Target, a core-binding (CB) domain-containing protein from Eubacteriales: MTKEEVLSKLMFDVELKGLSKNTKDEYYSRVKSYQNHYNKPATELGEEDIREFLRYLTTEKKLASASVNTYNSALRFLYGVTLNIKLNLRQIPRHRKQRKFPDI

Starting binder, a nanobody (VHH): QVQLQESGGGLVQAGGSLRLSCAASGSIASALGLTWYRQAPGKQREWVATMLRGGNIYYASSVEGRFTLSRDNAKNTVYLQMNSLKPEDTAVYYCNLRTRTSEYWGQGTQVTVSS

Co-folded model of the target and the binder:
Amino acid sequence: MTKEEVLSKLMFDVELKGLSKNTKDEYYSRVKSYQNHYNKPATELGEEDIREFLRYLTTEKKLASASVNTYNSALRFLYGVTLNIKLNLRQIPRHRKQRKFPDI
Amino acid sequence: QVQLQESGGGLVQAGGSLRLSCAASGSIASALGLTWYRQAPGKQREWVATMLRGGNIYYASSVEGRFTLSRDNAKNTVYLQMNSLKPEDTAVYYCNLRTRTSEYWGQGTQVTVSS
């Protein structure tokens, strides 16, 4: 799949899920930013690439935790819903490292 | 069952404008997405623009700011207004309608942009 084919599939999935208009725009923008950062479609990337991207946003772009978490949410939707790729979510924790049991 | 027919293609000079139409044989109100694709000779088909049922509209980077997607539900028609056309926009343009269960394609309309 190309980067734009991934975005196209994402667009239909956010519509099917009935997400708010703002959330649909946010997920589109966040996934577009992710794929452009690597210049690769998300189908060629995985959980290590997600971790490094979120680290880059935090440490190099200096984005606030809430902003980085919106990228995390968009990427979890992309891989889980649009691409149907099971990620190890423990490898991509959200900010404010709240303790969770590991059965997700 | 939906049939799609594109029209409005043709020859235009660089910097010019065209409006493509895509007429549907049935209601477009329930479609999840209404999309234009294009294919130039010797190239892969590329995505141009999509309008979601909820009203969100997205454009490929190559056309953003120049193309505008719209629709007229009373006429069951989707439009692509193409401004500031470039030779690189030369392609066959295809209309696509996607529902939860089905995907429909038009036959395409030729757009040729001369320098």
């Amino acid at each position: 799949m190309t980067k734009e084919e991934v975005l196209s599939k994402l667009m239909f999935d956010v519509e099917l899920k009935g997400l708010s208009k703002n959330t649909k725009d946010e997920y589109y923008s966040r996934v577009k930013s992710y794929q452009n950062h690597y210049n690769k479609p998300a189908t060629e990337l995985g959980e290590e690439d997600i971790r490094e991207f979120l680290r880059y946003l935090t440490t190099e772009k200096k984005l606030a935790s809430a902003s980085v978490n919106t990228y995390n949410s968009a990427l979890r939707f992309l891989y889980g819903v649009t691409l149907n790729i099971k990620l190890n979510l423990r490898q991509i924790p959200r900010h404010r490292k709240q303790r969770k049991f590991p059965d997700i | 069952q939906v049939q799609l027919q594109e029209s409005g293609g043709g020859l235009v000079q660089a910097g010019g404008s065209l409006r493509l139409s895509c007429a549907a044989s049935g209601s477009i109100a329930s479609a999840l997405g209404l999309t234009w694709y294009r294919q130039a000779p010797g190239k892969q088909r590329e995505w141009v623009a999509t309008m979601l049922r909820g009203g969100n509209i997205y454009y490929a980077s190559s056309v953003e700011g120049r193309f505008t997607l719209s629709r007229d539900n009373a006429k069951n028609t989707v439009y692509l207004q193409m401004n500031s056309l470039k030779p690189e926009d030369t392609a066959v343009y295809y209309c696509n309608l996607r529902t939860r269960t089905s995907e429909y394609w038009g036959q395409g309309t030729q757009v040729t942009v001369s320098s």

The site lay on target helices, where hydrophobic M11, F12, L16 and Y28 sat among charged E4, E15, K21, K24 and D25. The starting binder met it mostly through CDR2, with further contacts from CDR1, CDR3 and framework W47. Residues are numbered sequentially along each chain, not by an antibody scheme. Every structure and outcome here was computed, and none was measured.

The starting design served as the first template, and the first variant made the swap R53Y in CDR2. It was far inferior by the score. Binder R53 had lain against target E15 and formed a salt bridge with it, whereas the tyrosine variant could not be placed with confidence. Losing the charge pair was a plausible cause, at least in this template.

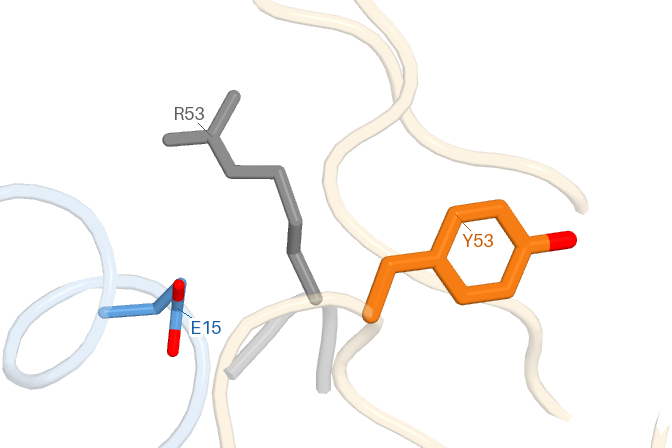
R53Y beside target E15, with the old side chain in gray, the new one in orange and the target in blue. Throughout, dashed lines are the polar contacts of just the one model drawn; the text goes by what most predictions agree on, which may be fewer bonds.

L32G in CDR1 was paired with G54A in CDR2, and predicted affinity was much lower. Binder L32 had rested on target L16, and the backbone of G54 had hydrogen-bonded to target E15. No reliable pose remained. Glycine has no side chain to replace the leucine's hydrophobic contact, which may have mattered, but the two swaps could not be judged separately.

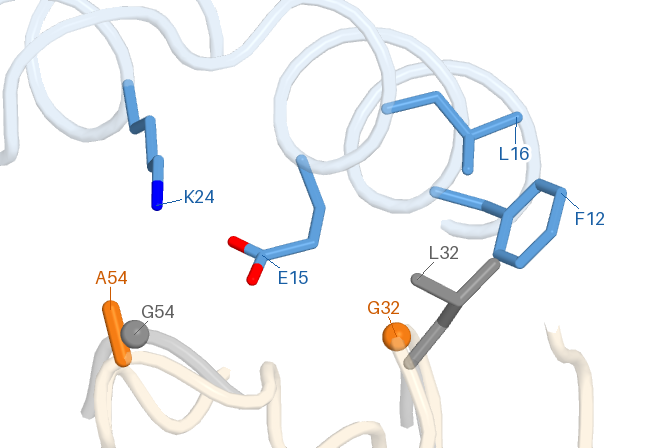
L32G and G54A, with target F12, E15, L16 and K24.

Two CDR2 swaps, G54R and Y58F, were strongly disfavored by the calculation. In the template, G54 made its backbone bond to target E15, while Y58 lay against target M11, D25 and Y28 and hydrogen-bonded to D25. The variant docked differently, with R54 forming salt bridges to target E47 and E48, and F58 touching target T43, L83 and I85. Removing the hydroxyl may have loosened the original arrangement, or the arginine may have drawn the loop toward another acidic patch.

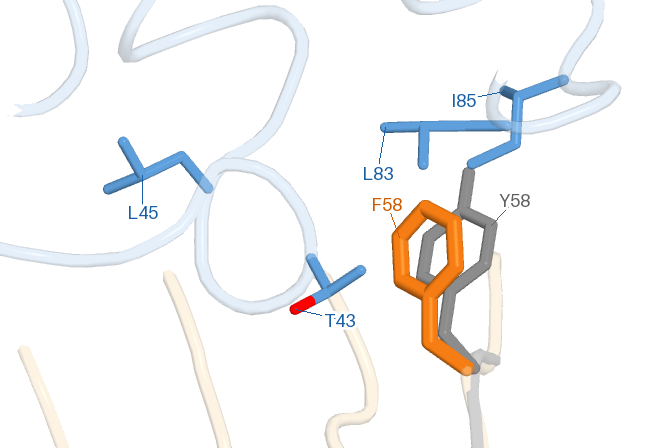
Y58F, with target T43, L45, L83 and I85.

With L32Q and G33D in CDR1, the nanobody was much less likely to bind, by the model. L32 had contacted target L16, and G33 had only grazed target F12. The new residues had no dependable placement. An amide and a carboxylate were probably poor partners for this hydrophobic patch, since both are costly to remove from water.

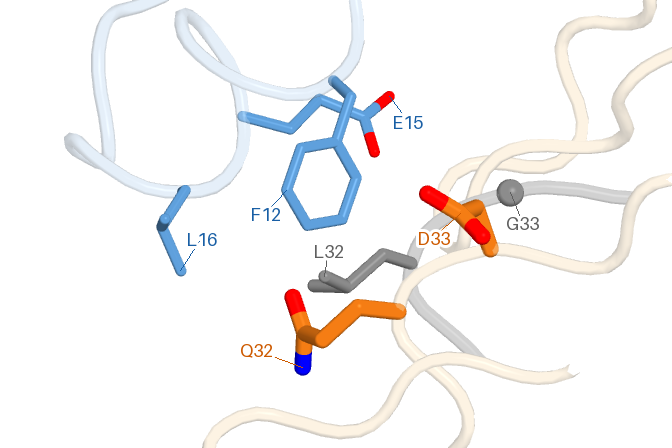
L32Q and G33D, with target F12, E15 and L16.

The next variant combined T35I in CDR1 with Y58H in CDR2 and was far inferior by the score. T35 had made only marginal contact with target F12, while Y58 had spanned target M11, D25 and Y28. The model settled on no clear complex. Histidine is shorter and more polar than tyrosine and might have failed both to cover that surface and to reach D25, though the isoleucine could also have contributed.

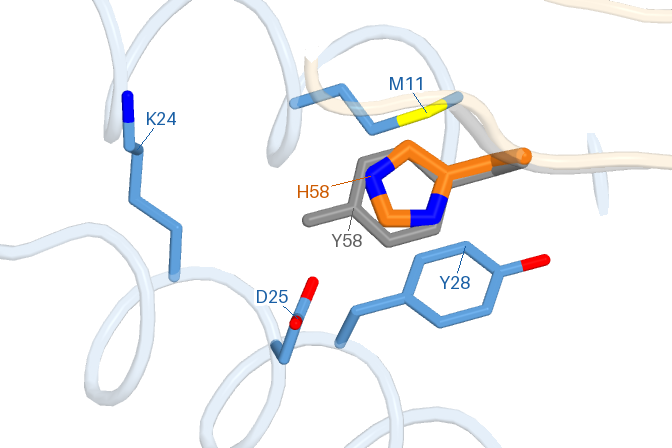
Y58H, with target M11, K24, D25 and Y28.

Y59L in CDR2 together with R98F in CDR3 lowered predicted affinity sharply. Y59 had just brushed target Y28, and R98 had leaned on target F12. Afterward the pose was uncertain. A phenylalanine facing another phenylalanine looks reasonable on paper, but arginine's long, flexible chain and flat cationic tip may have fitted that ring better. The share due to Y59L was unknown.

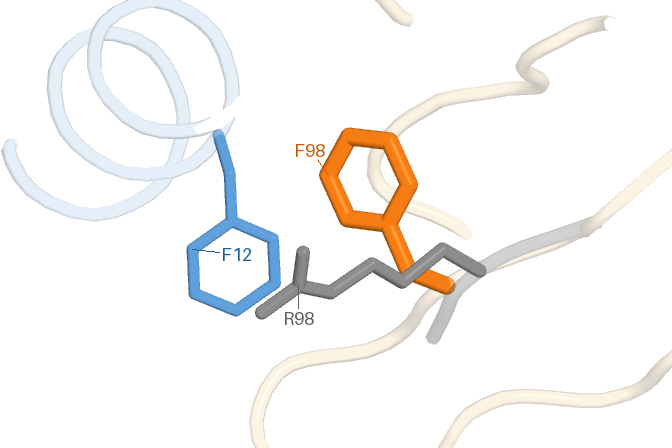
R98F, with target F12.

A29S, a single swap in CDR1, was favored by the calculation. Neither the alanine nor the serine kept up a contact with the target, so the interface did not explain the gain. A small polar side chain might have influenced the loop's shape or solvation. This variant became the template.

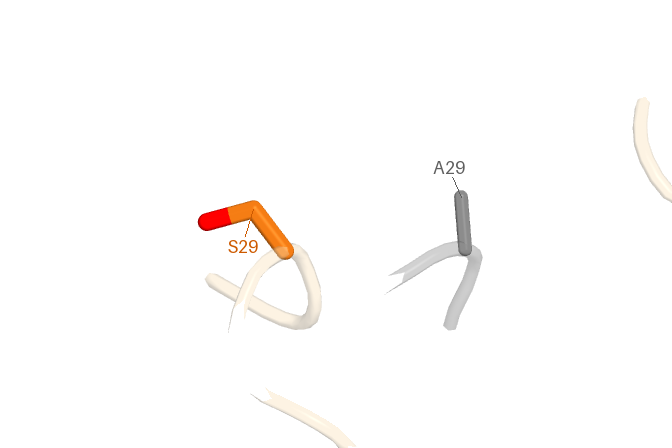
A29S in the binder, with no target residue near enough to draw.

On the S29 template, L52A and Y58G in CDR2 made binding far less likely, by the model. L52 had covered target M11, F12 and E15, and Y58 had covered target M11, D25 and Y28. The variant found no convincing position. Cutting back both side chains presumably stripped away much of the packing around M11, along with the tyrosine's hydrogen bond to D25.

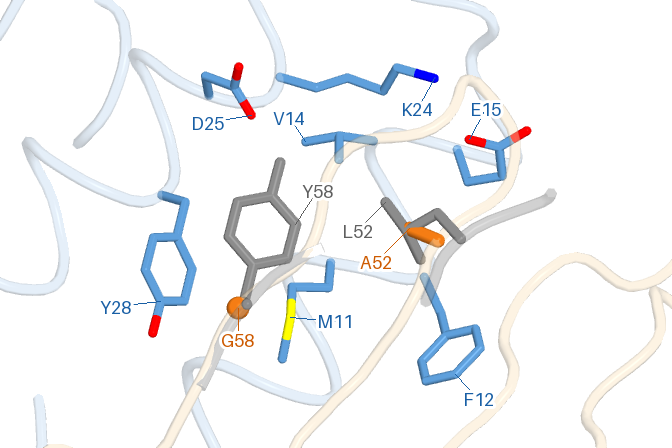
L52A and Y58G, with target residues including M11, F12, E15, D25 and Y28.

T35L in CDR1 came with G54R in CDR2, and the calculation heavily disfavored the pair. T35 had sat at the edge of target F12, and G54 had offered its backbone to target E15. No trustworthy contacts could be read for their replacements. Arginine could in principle pair with E15, but it may have been too bulky here or been repelled by target K24. Neither G54R variant tested that swap alone.

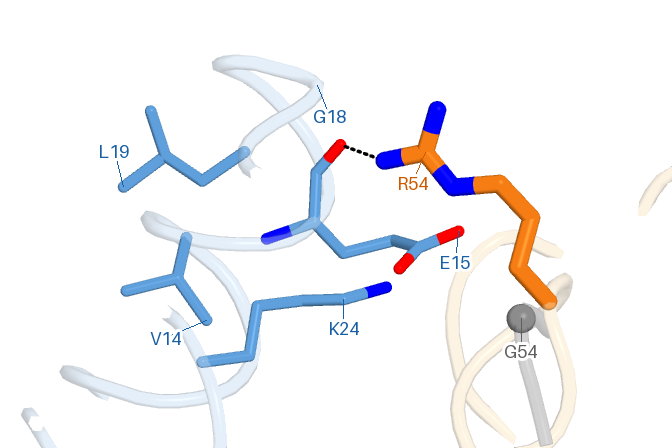
G54R, with target V14, E15, G18, L19 and K24.

For N56A in CDR2 plus R98L in CDR3, predicted affinity was again much lower. N56 had hydrogen-bonded to the backbone of target K21 and to target K24 and D25, while R98 had contacted target F12. The complex was left ill defined. Alanine's methyl group cannot donate or accept hydrogen bonds as an amide does, which offered one explanation, and the shorter, uncharged side chain at binder position 98 offered another.

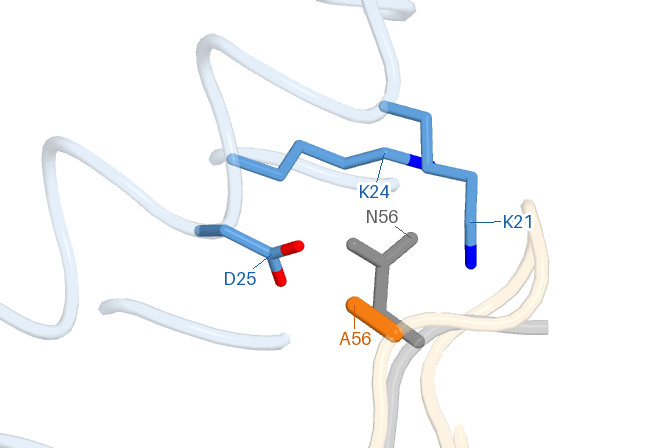
N56A, with target K21, K24 and D25.

The neighboring CDR2 swaps Y58V and Y59N gave a variant that was greatly inferior by the score. The binder moved to a different pose. V58 touched target T43 and I85 in place of M11, D25 and Y28, and N59 made no lasting contact where Y59 had skimmed target Y28 and K32. With neither a ring nor a hydroxyl, valine probably could not hold the original patch.

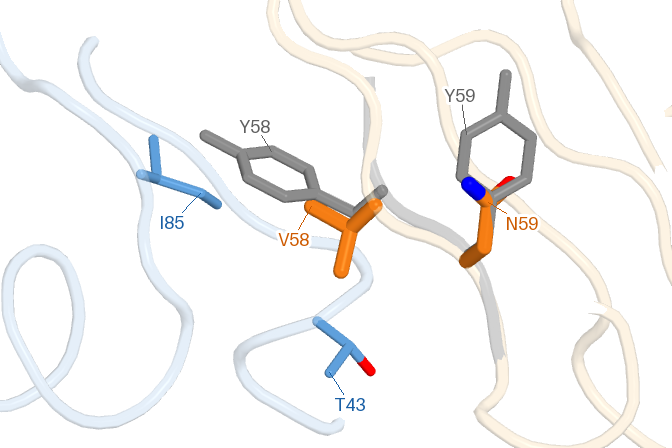
Y58V and Y59N, with target T43 and I85.

G33M in CDR1 was paired with G54S in CDR2, and predicted affinity was higher. Where G33 had scarcely reached target F12, M33 nestled against both M11 and F12. S54 kept the backbone bond to target E15 and added hydrogen bonds to target E15 and K24, although binder N56 gave up its own bond to K24. Each swap seemed to match its surroundings, with a flexible hydrophobic chain on the nonpolar patch and a small hydroxyl between two charges. Neither could be credited alone, and both joined S29 in the template.

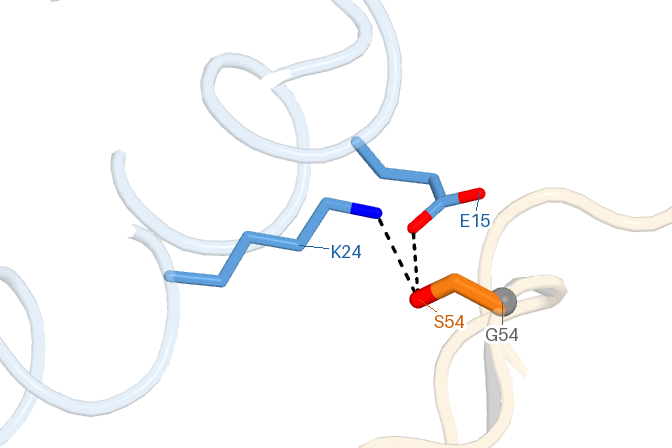
G54S, with target E15 and K24.

Y58H was then made by itself and was strongly disfavored by the calculation. The tyrosine had still been packed against target M11, D25 and Y28, with its hydrogen bond to D25, and histidine yielded no reliable pose. This time the loss belonged to one CDR2 position. A smaller aromatic ring able to hydrogen-bond was not enough, suggesting that tyrosine's reach and surface area mattered.

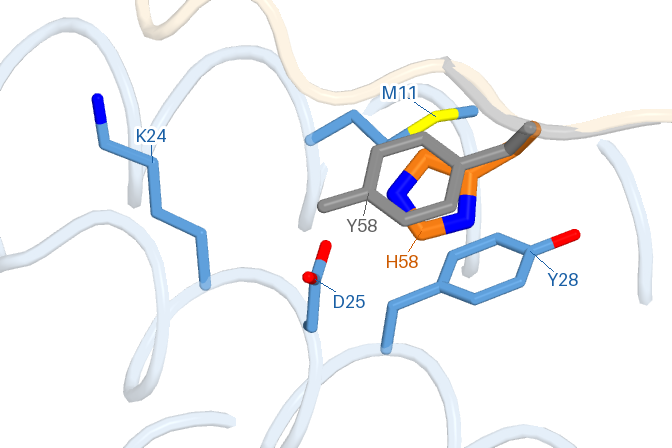
Y58H, shown against target M11, K24, D25 and Y28.

Combining R53L with Y58H in CDR2 left the nanobody far less likely to bind, by the model. Leucine could not keep the salt bridge from R53 to target E15, the tyrosine facing target D25 and Y28 was gone again, and placement was uncertain. Since Y58H alone had caused a large loss on this template, little could be learned about leucine at binder position 53.

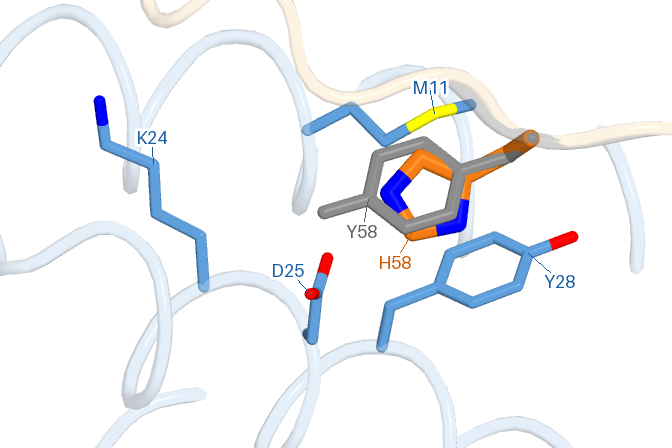
Y58H, with target M11, K24, D25 and Y28 nearby.

A variant carrying L52E in CDR2 and R98W in CDR3 was inferior by the score, and by a wide margin. L52 had lain across target M11 and E15, and R98 against target F12. No clear docking emerged. Glutamate would have put a negative charge beside E15 and removed hydrophobic cover from M11, a likely penalty, while the bulky tryptophan may have fitted poorly at F12.

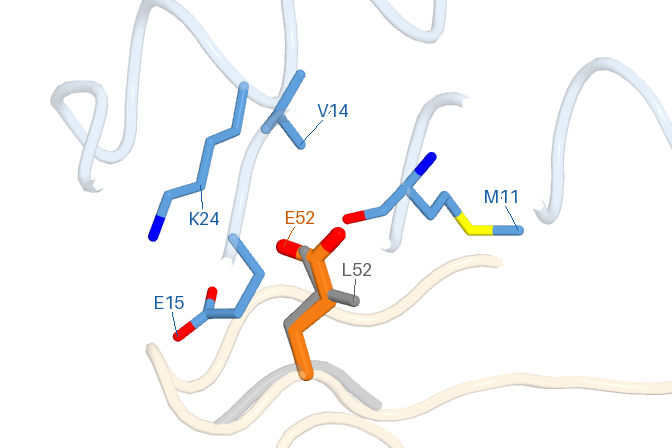
L52E, with target M11, V14, E15 and K24.

The single CDR2 swap Y59H left predicted affinity about the same. Tyrosine had lightly touched target Y28 and K32, and histidine still grazed Y28. The exchange that was so costly at binder position 58 was thus tolerated one residue along, probably because this side chain sat at the rim of the interface. The template kept Y59.

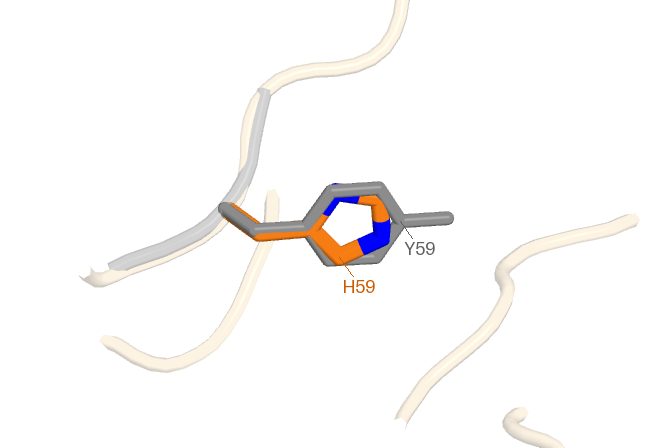
Y59H in the binder, with no target residue within drawing range.

Y58R, also alone in CDR2, was heavily disfavored by the calculation. The tyrosine's contacts with target M11, D25 and Y28 gave way to an unresolved pose. Arginine might have been expected to pair with D25, but a flexible cation was probably a poor substitute for a ring against M11 and Y28, particularly with target K24 and K32 nearby.

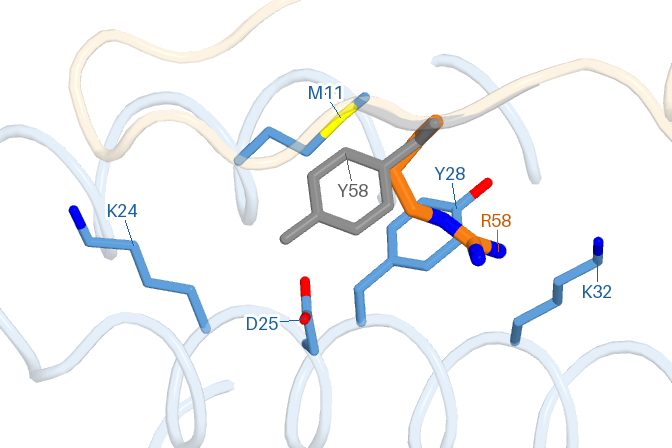
Y58R, with target M11, K24, D25, Y28 and K32.

L32V in CDR1 was combined with R53Y in CDR2, and the variant was superior by the score. In this template L32 lay against target F12 and E15, and the smaller valine kept both contacts. Y53 made a backbone hydrogen bond to target E15 in place of the arginine's packing and salt bridge, and binder N56 lost its packing against target K21. These contacts did not readily explain the gain. R53Y alone had been very costly in the starting design, so context evidently mattered: the added bond from S54 to E15 may have made the salt bridge dispensable, or V32 may have helped the loops settle. Both swaps were kept.

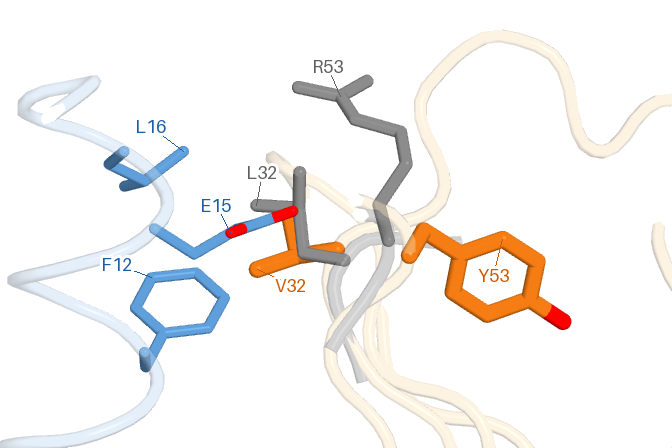
L32V and R53Y, with target F12, E15 and L16.

That variant was the best overall, carrying A29S, L32V, G33M, R53Y and G54S. Its predicted affinity was far higher than the starting design's, and its interface was modelled with confidence.

Final binder: QVQLQESGGGLVQAGGSLRLSCAASGSISSAVMLTWYRQAPGKQREWVATMLYSGNIYYASSVEGRFTLSRDNAKNTVYLQMNSLKPEDTAVYYCNLRTRTSEYWGQGTQVTVSS

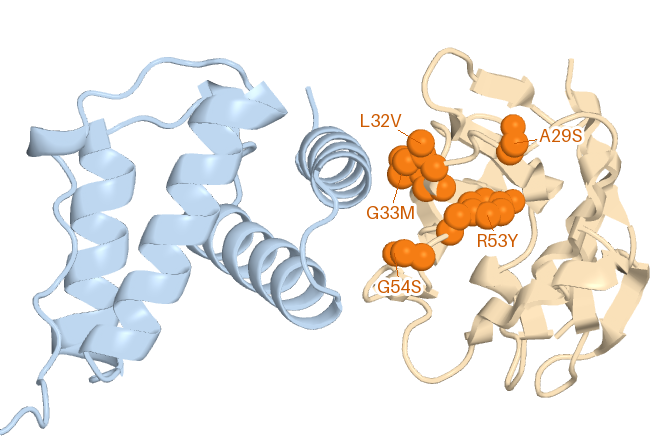
The whole final complex, with the target in pale blue, the binder in pale orange and the side chains that differ from the start as orange spheres.

Against this target, the predictions favored a binder that covered M11 and F12 and hydrogen-bonded to the charged residues beside them. Binder M33, W47, T50, L52 and Y58 surrounded target M11, binder V32, M33 and R98 met target F12, and binder R100 reached target L16. The clearest preference was for tyrosine at binder position 58, combining ring packing with hydrogen bonding to target D25. The polar contacts also drew on a small hydroxyl at binder position 54, facing target E15 and K24, and an amide at 56, facing target D25 and the backbone of K21. Whether position 53 needed a positive charge depended on the rest of the binder, position 59 tolerated histidine, and serine was preferred to alanine at 29 without any steady contact.

The predictions argued most directly against histidine or arginine at binder position 58. On the weaker evidence of paired swaps, they also disfavored acidic residues at 33 or 52, glycine or glutamine at 32, arginine at 54, trimming L52 or N56 to alanine, and exchanging R98 for a hydrophobic side chain.